Design review of a minibinder against ribosomal protein S25

The target is 40S ribosomal protein S25 from Lotharella, or possibly one domain of it.

Target sequence: MVSKKSTRKITNLNTTFSKKISNLSPMIKNDILKEIKLKKVFTSLSISCLLNIKHSIILHIIEKLMFEKHLILIQYSTKEKFYILINPDII

Starting binder: MTKEEKIEKIQEKLSEIIDKYNEEIDELIEDSGFKDEEEFYEAFSEGDEKSKKAVETYAQLYSKTADELAEIVEEALEELEEEEEES

Predicted starting complex, target first:
């Protein structure tokens, strides 16, 4: 499994972005979409943690992707939700 | 087995895995000294030293769970694709 080293790298990069996310830039959106495309199954917290981006921003993007029917929610839960990207090729 | 019965069985498997993951996350929050889920999430955004250990454990729990879920979903998709081609 590669996620340990990938997580550490991404965490270091995200420290720079965390200080400046009052306005969501297209680069931040693209980073989020790229990470979602790389994962087969993900949670909002896992993306937030990897990229060091505010969780509410990740949730907003996920809601938009759900509305556009690009994601499937595996299970309805009051806790952390797992999502699947239907067409990874769209990015 | 019908497609509906197969889907229900897959959903039960996914639910069991997610429920176990949620229990492990609750233990992580408690063991790391966080009061609740809200404090846990806030620690990620602040980059606190305490949160670094929790992030690593969370990543391990998430990766294990995501792999298990992905394997079940991939197997289900392969079965549906196979039926489309042959039957």
């Amino acid at each position: 499994m590669v996620s340990k080293k990938s997580t550490r790298k991404i965490t270091n990069l995200n420290t720079t972005f965390s200080k400046k996310i009052s306005n969501l830039s297209p680069m931040i959106k693209n980073d989020i979409l790229k990470e979602i495309k790389l994962k087969k199954v993900f949670t909002s917290l896992s993306i937030s943690c990897l990229l060091n981006i505010k969780h509410s921003i990740i949730l907003h993007i996920i809601e938009k992707l759900m509305f556009e029917k690009h994601l499937i929610l595996i299970q309805y839960s009051t806790k952390e939700k797992f999502y699947i990207l239907i067409n990874p090729d769209i990015i | 087995m019908t497609k509906e019965e197969k889907i229900e069985k897959i959903q039960e498997k996914l639910s069991e895995i997610i429920d176990k993951y949620n229990e492990e996350i609750d233990e992580l929050i408690e063991d790391s000294g966080f009061k609740d889920e809200e404090e846990f999430y806030e620690a990620f955004s602040e980059g606190d030293e305490k949160s670094k250990k929790a992030v690593e454990t969370y990543a391990q729990l998430y990766s294990k769970t995501a792999d298990e879920l992905a394997e079940i979903v991939e197997e289900a998709l392969e079965e549906l694709e196979e039926e489309e081609e042959e039957s």

Nothing here rests on measurement; every structure and every outcome is a computed prediction.

The first mutant carries S15I in binder helix 1, where the serine only grazes target Q75. Engineered into the starting design, the change is predicted to preserve binding. The isoleucine also just brushes Q75, so its larger nonpolar surface apparently goes unused. The starting design remains the running best.

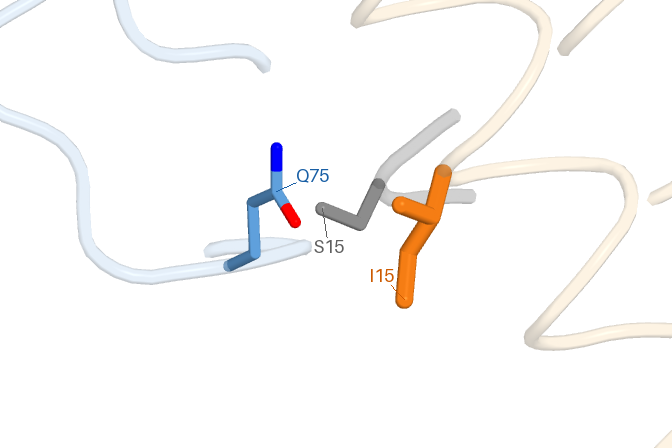
S15I beside target Q75, with the old side chain in gray, the new one in orange and target residues in blue. Dashes in these pictures mark polar contacts in a single prediction; a bond that most other predictions lack is treated as absent in the text.

Y41L replaces a helix 2 tyrosine that rests against target L45 and H55. Were the binder to take on this change, the expected result would be a loss of binding. The mutant has no reliable modelled placement, which suggests, without showing how, that leucine cannot supply the tyrosine's reach or chemistry. Y41 stays.

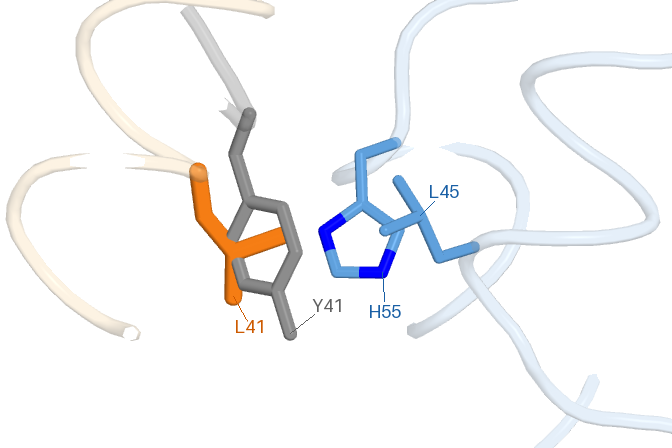
Y41L with target L45 and H55.

A70R lengthens a helix 3 alanine that touches target K40. The change is expected to strengthen the complex, and it enters the running best. The arginine hydrogen bonds to the backbone of target K39 and lies against V41. Reaching the backbone probably lets a positive side chain help even beside two lysines.

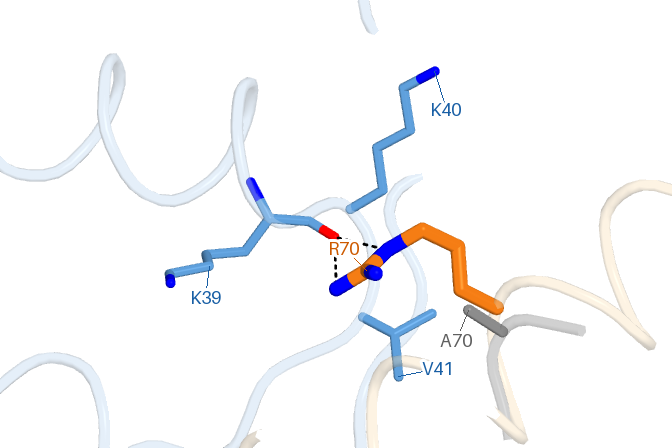
A70R with target K39, K40 and V41.

N22D puts a charge on a helix 1 residue that leans on target K79. With the running best as the baseline, predicted affinity stays level, and the change is not kept. The aspartate still touches K79 and hydrogen bonds to target S77 and T78. Losses elsewhere, including binder R70's backbone bond, may cancel these gains.

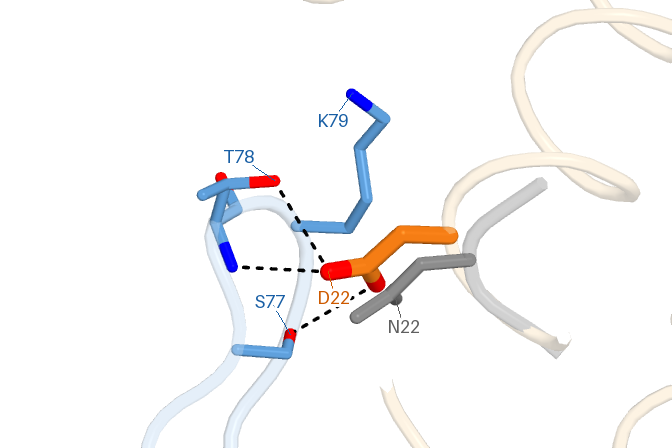
N22D with target S77, T78 and K79.

S45D alters a helix 2 serine in contact with target H55. For this mutant, computed affinity holds steady. The aspartate adds contact with target K54 and a hydrogen bond to the H55 backbone, which perhaps only repay the cost of stripping water from a carboxylate. The serine is retained.

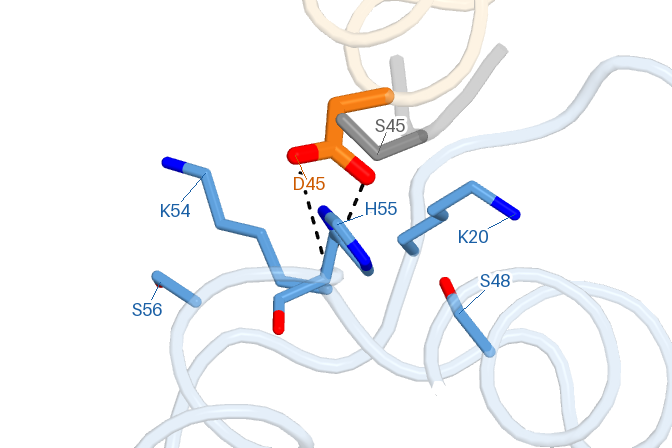
S45D near target K54 and H55, with the old binder laid onto the new pose.

L69A trims a helix 3 leucine that sits against target V41, I74 and F82. The predicted effect on binding is neutral. Alanine keeps only a glancing contact with V41, so the leucine's nonpolar contacts seem to contribute less than their appearance suggests. The running best keeps L69.

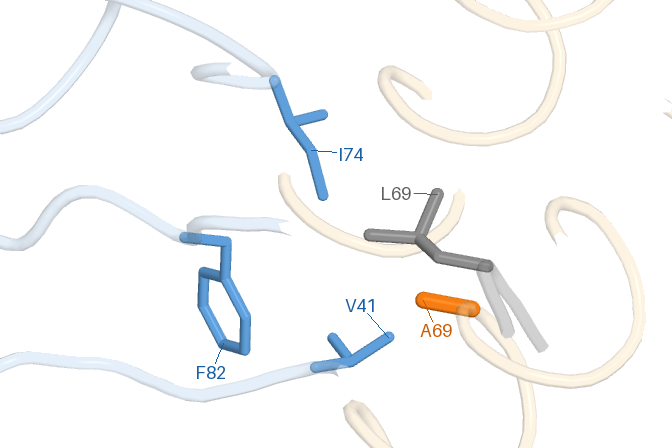
L69A with target V41, I74 and F82.

Y62T replaces a helix 3 tyrosine that hydrogen bonds to the backbone of target V41 and nestles against F42, T43, S46 and F82. Engineered into the running best, it loosens predicted binding sharply and is dropped. No dependable bound arrangement emerges. A short, branched threonine probably cannot cover the surface that the ring spans.

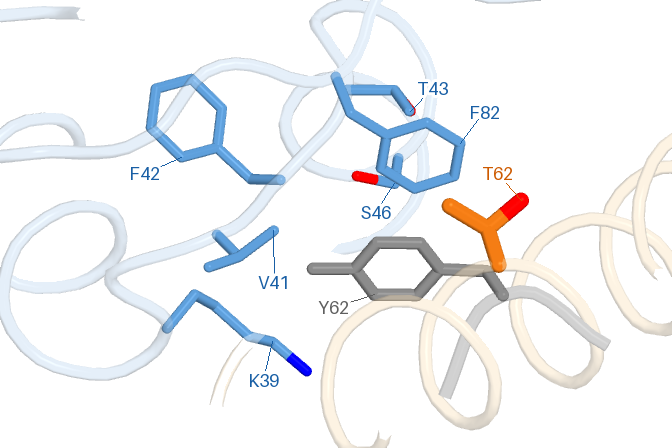
Y62T with target V41, F42, T43, S46 and F82.

I18E introduces an acid in helix 1, where isoleucine touches target I74 and Q75. Were the binder to take it on, the modelled result would be weaker binding, so I18 stays. Glutamate meets target Q75 and S77 but leaves I74, plausibly because a charged group is a poor partner for that hydrocarbon side chain.

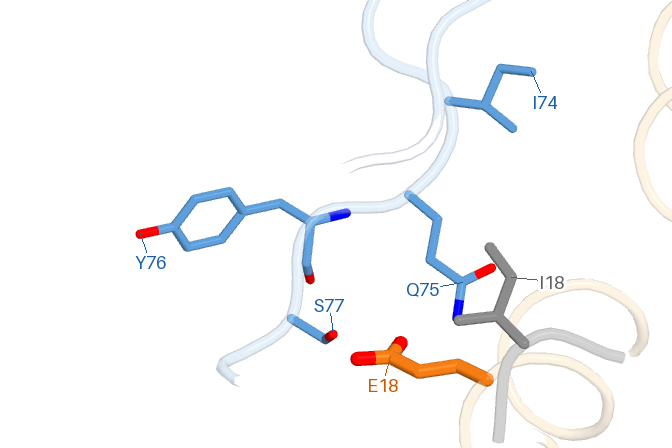
I18E with target I74, Q75, Y76 and S77.

L69F returns to the binder leucine lying against target V41, I74 and F82. This change is expected to weaken the complex greatly and is not carried forward. The mutant cannot be placed on the target with confidence. Since alanine is tolerated here, the likely trouble is a rigid ring too bulky for the space.

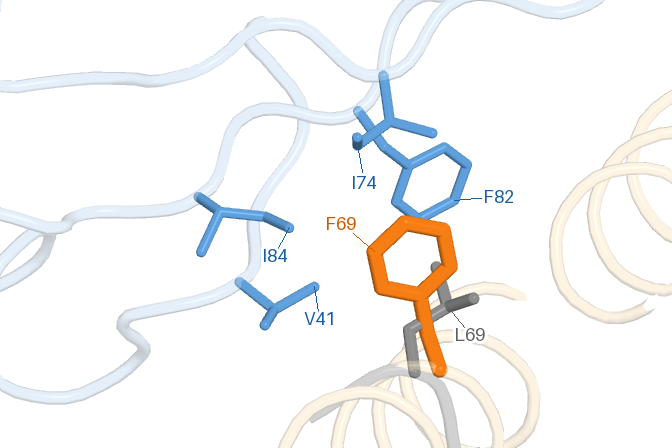
L69F with target V41, I74, F82 and I84.

Y21A removes a helix 1 tyrosine that hydrogen bonds to target E80 and presses against E80 and F82. Relative to the running best, it lowers predicted affinity steeply, and Y21 stays. The bound position becomes uncertain. Ring and hydroxyl vanish together, so either or both could account for the loss.

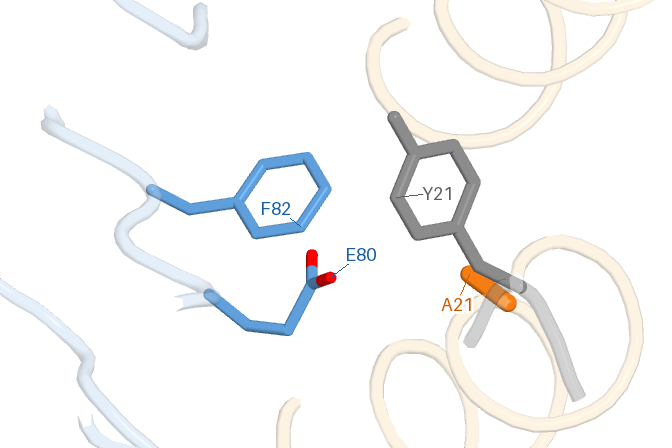
Y21A with target E80 and F82.

A59V enlarges a helix 3 alanine that has no consistent target contact. For this mutant, predicted affinity improves greatly, making it the running best. The valine only skims target C49 and L50, while binder S15, Y58 and A66 gain contacts with target Q75, C49 and V41, respectively. The direct contact seems too light to explain so much; better seating of the whole binder may contribute.

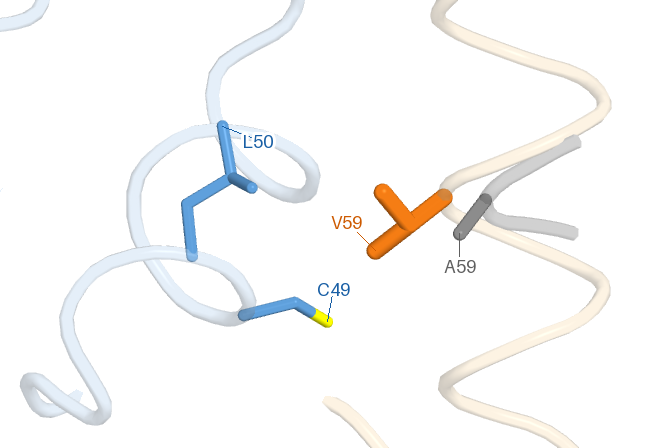
A59V with target C49 and L50.

V73I extends a helix 3 valine that touches target I84. The computed effect on binding is positive, and the change joins the running best. Isoleucine reaches both I74 and I84 of the target. Bridging these nonpolar side chains apparently outweighs the loss of binder L14's contact with I74 and of binder R70's backbone bond.

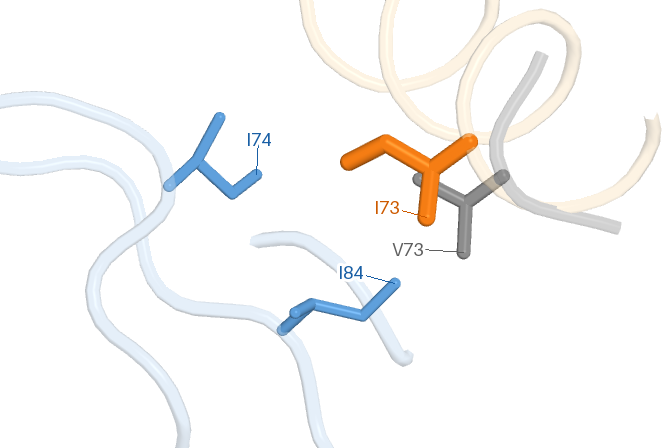
V73I with target I74 and I84.

E56D shortens a helix 3 glutamate with no lasting target contact. Built into the running best, it is predicted to preserve binding, and it is not adopted. Aspartate keeps the charge and likewise finds no steady partner, which probably explains the indifference.

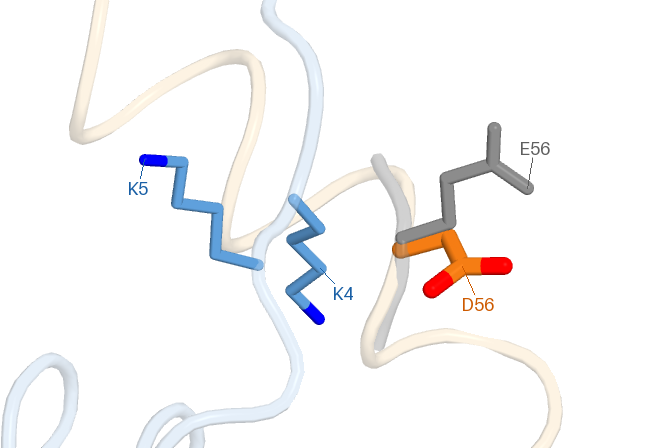
E56D with target K4 and K5.

Y62M revisits the binder tyrosine that now bonds to the backbone of target V41 and touches F42 and S46. Were the binder to take on this change, the predicted result would be a severe loss of binding. Methionine retains only the S46 contact, suggesting that a flexible nonpolar chain cannot stand in for a flat ring. Y62 stays.

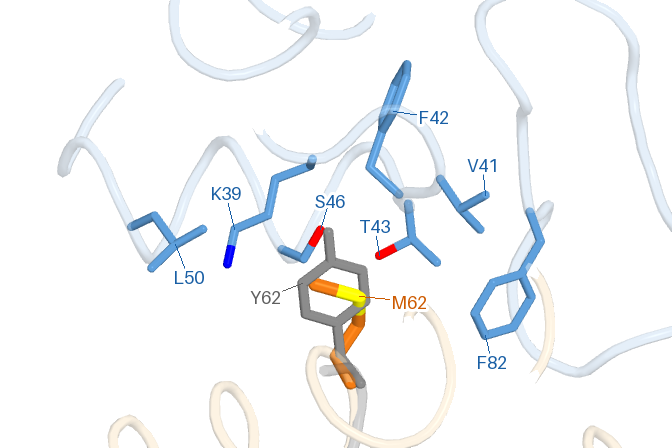
Y62M with target V41, F42 and S46.

Y58H alters a helix 3 tyrosine that hydrogen bonds to target T43, E80 and the S46 backbone while lying against L45, S46, C49 and E80. It is expected to weaken the complex greatly and is discarded. Histidine keeps only the E80 bond, the binder shifts, and binder E37 loses its salt bridge to target K79. The smaller, more polar ring probably cannot hold this network together.

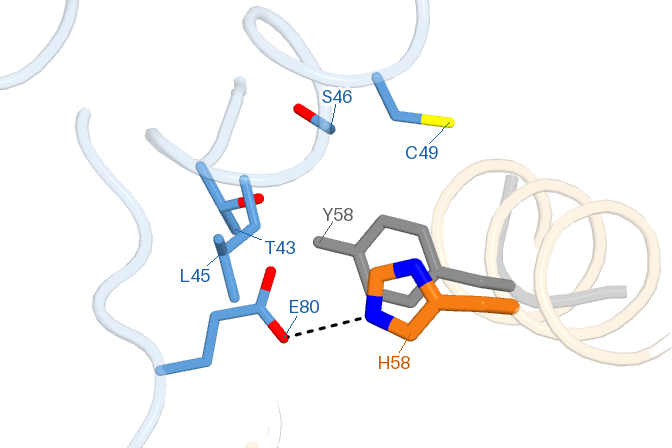
Y58H with target T43, L45, S46, C49 and E80.

L14Q puts a polar residue in helix 1, where leucine now only brushes target I74 and Q75. Against the running best, modelled affinity remains at baseline, and L14 is retained. Glutamine grazes I74, so the position appears too peripheral for this difference in polarity to matter much.

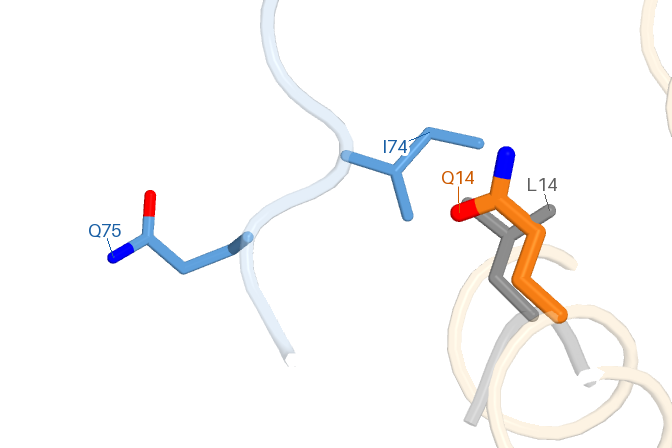
L14Q with target I74 and Q75.

E37F replaces a helix 2 glutamate that lies against target K79 and forms a salt bridge with it. For this mutant, predicted affinity declines, so E37 stays. Phenylalanine contacts target E80 instead, while binder Y21 and Y41 lose contacts there. The ring probably both forfeits a useful charge pair and disturbs the tyrosines.

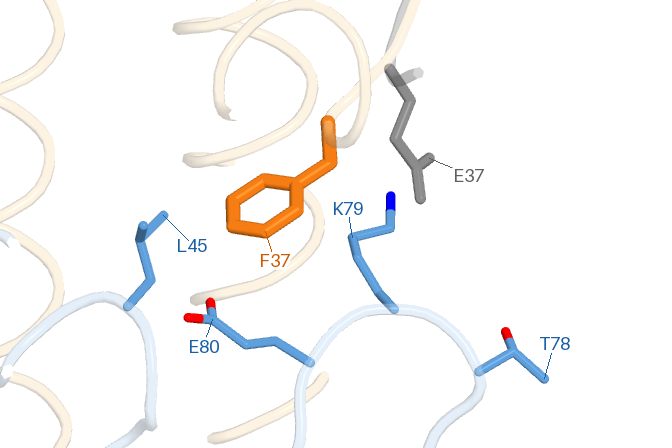
E37F with target L45, T78, K79 and E80.

Y62F removes the hydroxyl from the binder tyrosine that bonds to the target V41 backbone and touches F42 and S46. The expected effect on binding is neutral, and the running best is unchanged. Phenylalanine rests against target V41, F42, S46 and F82. Taken with threonine and methionine, this implies that the aromatic ring matters and the hydrogen bond is dispensable.

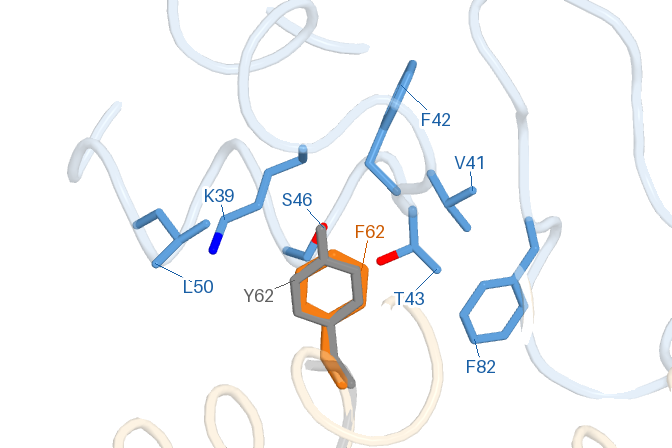
Y62F with target V41, F42, S46 and F82.

N22Q lengthens the helix 1 asparagine, which now hydrogen bonds to target S77 and leans on K79. Engineered into the running best, it loosens predicted binding and is left out. Glutamine only skims target T78, K79 and E80; binder E37 loses its salt bridge and sits near the like-charged E80, and binder Y41 loses its E80 contacts. Since aspartate is tolerated, the extra length is the likely cause.

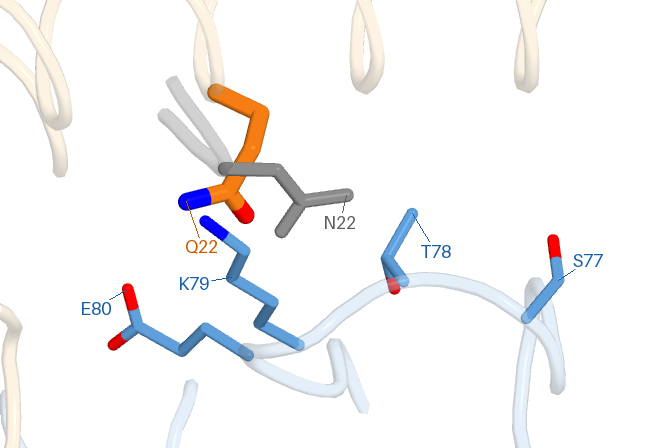
N22Q with target S77, T78, K79 and E80.

The best design overall combines A70R, A59V and V73I, all in helix 3. It is predicted to bind far better than the starting design, and its interface is modelled with confidence.

Final binder: MTKEEKIEKIQEKLSEIIDKYNEEIDELIEDSGFKDEEEFYEAFSEGDEKSKKAVETYVQLYSKTADELREIIEEALEELEEEEEES

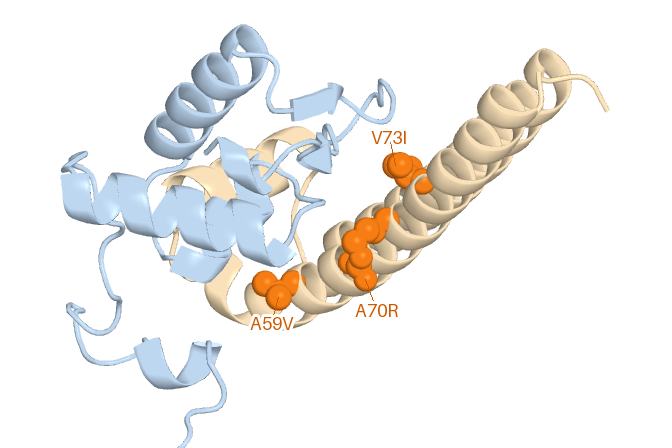
The final complex, with the target in pale blue, the binder in pale orange and side chains that differ from the start as orange spheres.

The predictions favor a binder built around aromatic side chains. Binder Y58 ties together target T43, L45, S46, C49 and E80, while binder Y21 covers target E80 and F82, and binder Y41 meets target L45, K79 and E80. Position 62 calls for a ring against target F42 and S46, with tyrosine and phenylalanine serving about equally. Around this core, the favored additions are modest nonpolar ones, valine at 59 near target L50 and isoleucine at 73 across target I74 and I84, together with arginine at 70 along target K40 and V41. Near target K79, the predictions prefer glutamate at 37 and a short polar residue, asparagine or aspartate, at 22.

They argue against shrinking the core rings or replacing them with aliphatic chains, and against phenylalanine at 69 or 37, glutamate at 18 and glutamine at 22. The changes tried at binder positions 14, 15, 45 and 56 make little predicted difference, and the extra hydrogen bonds made by aspartate at 22 or 45 bring no computed gain.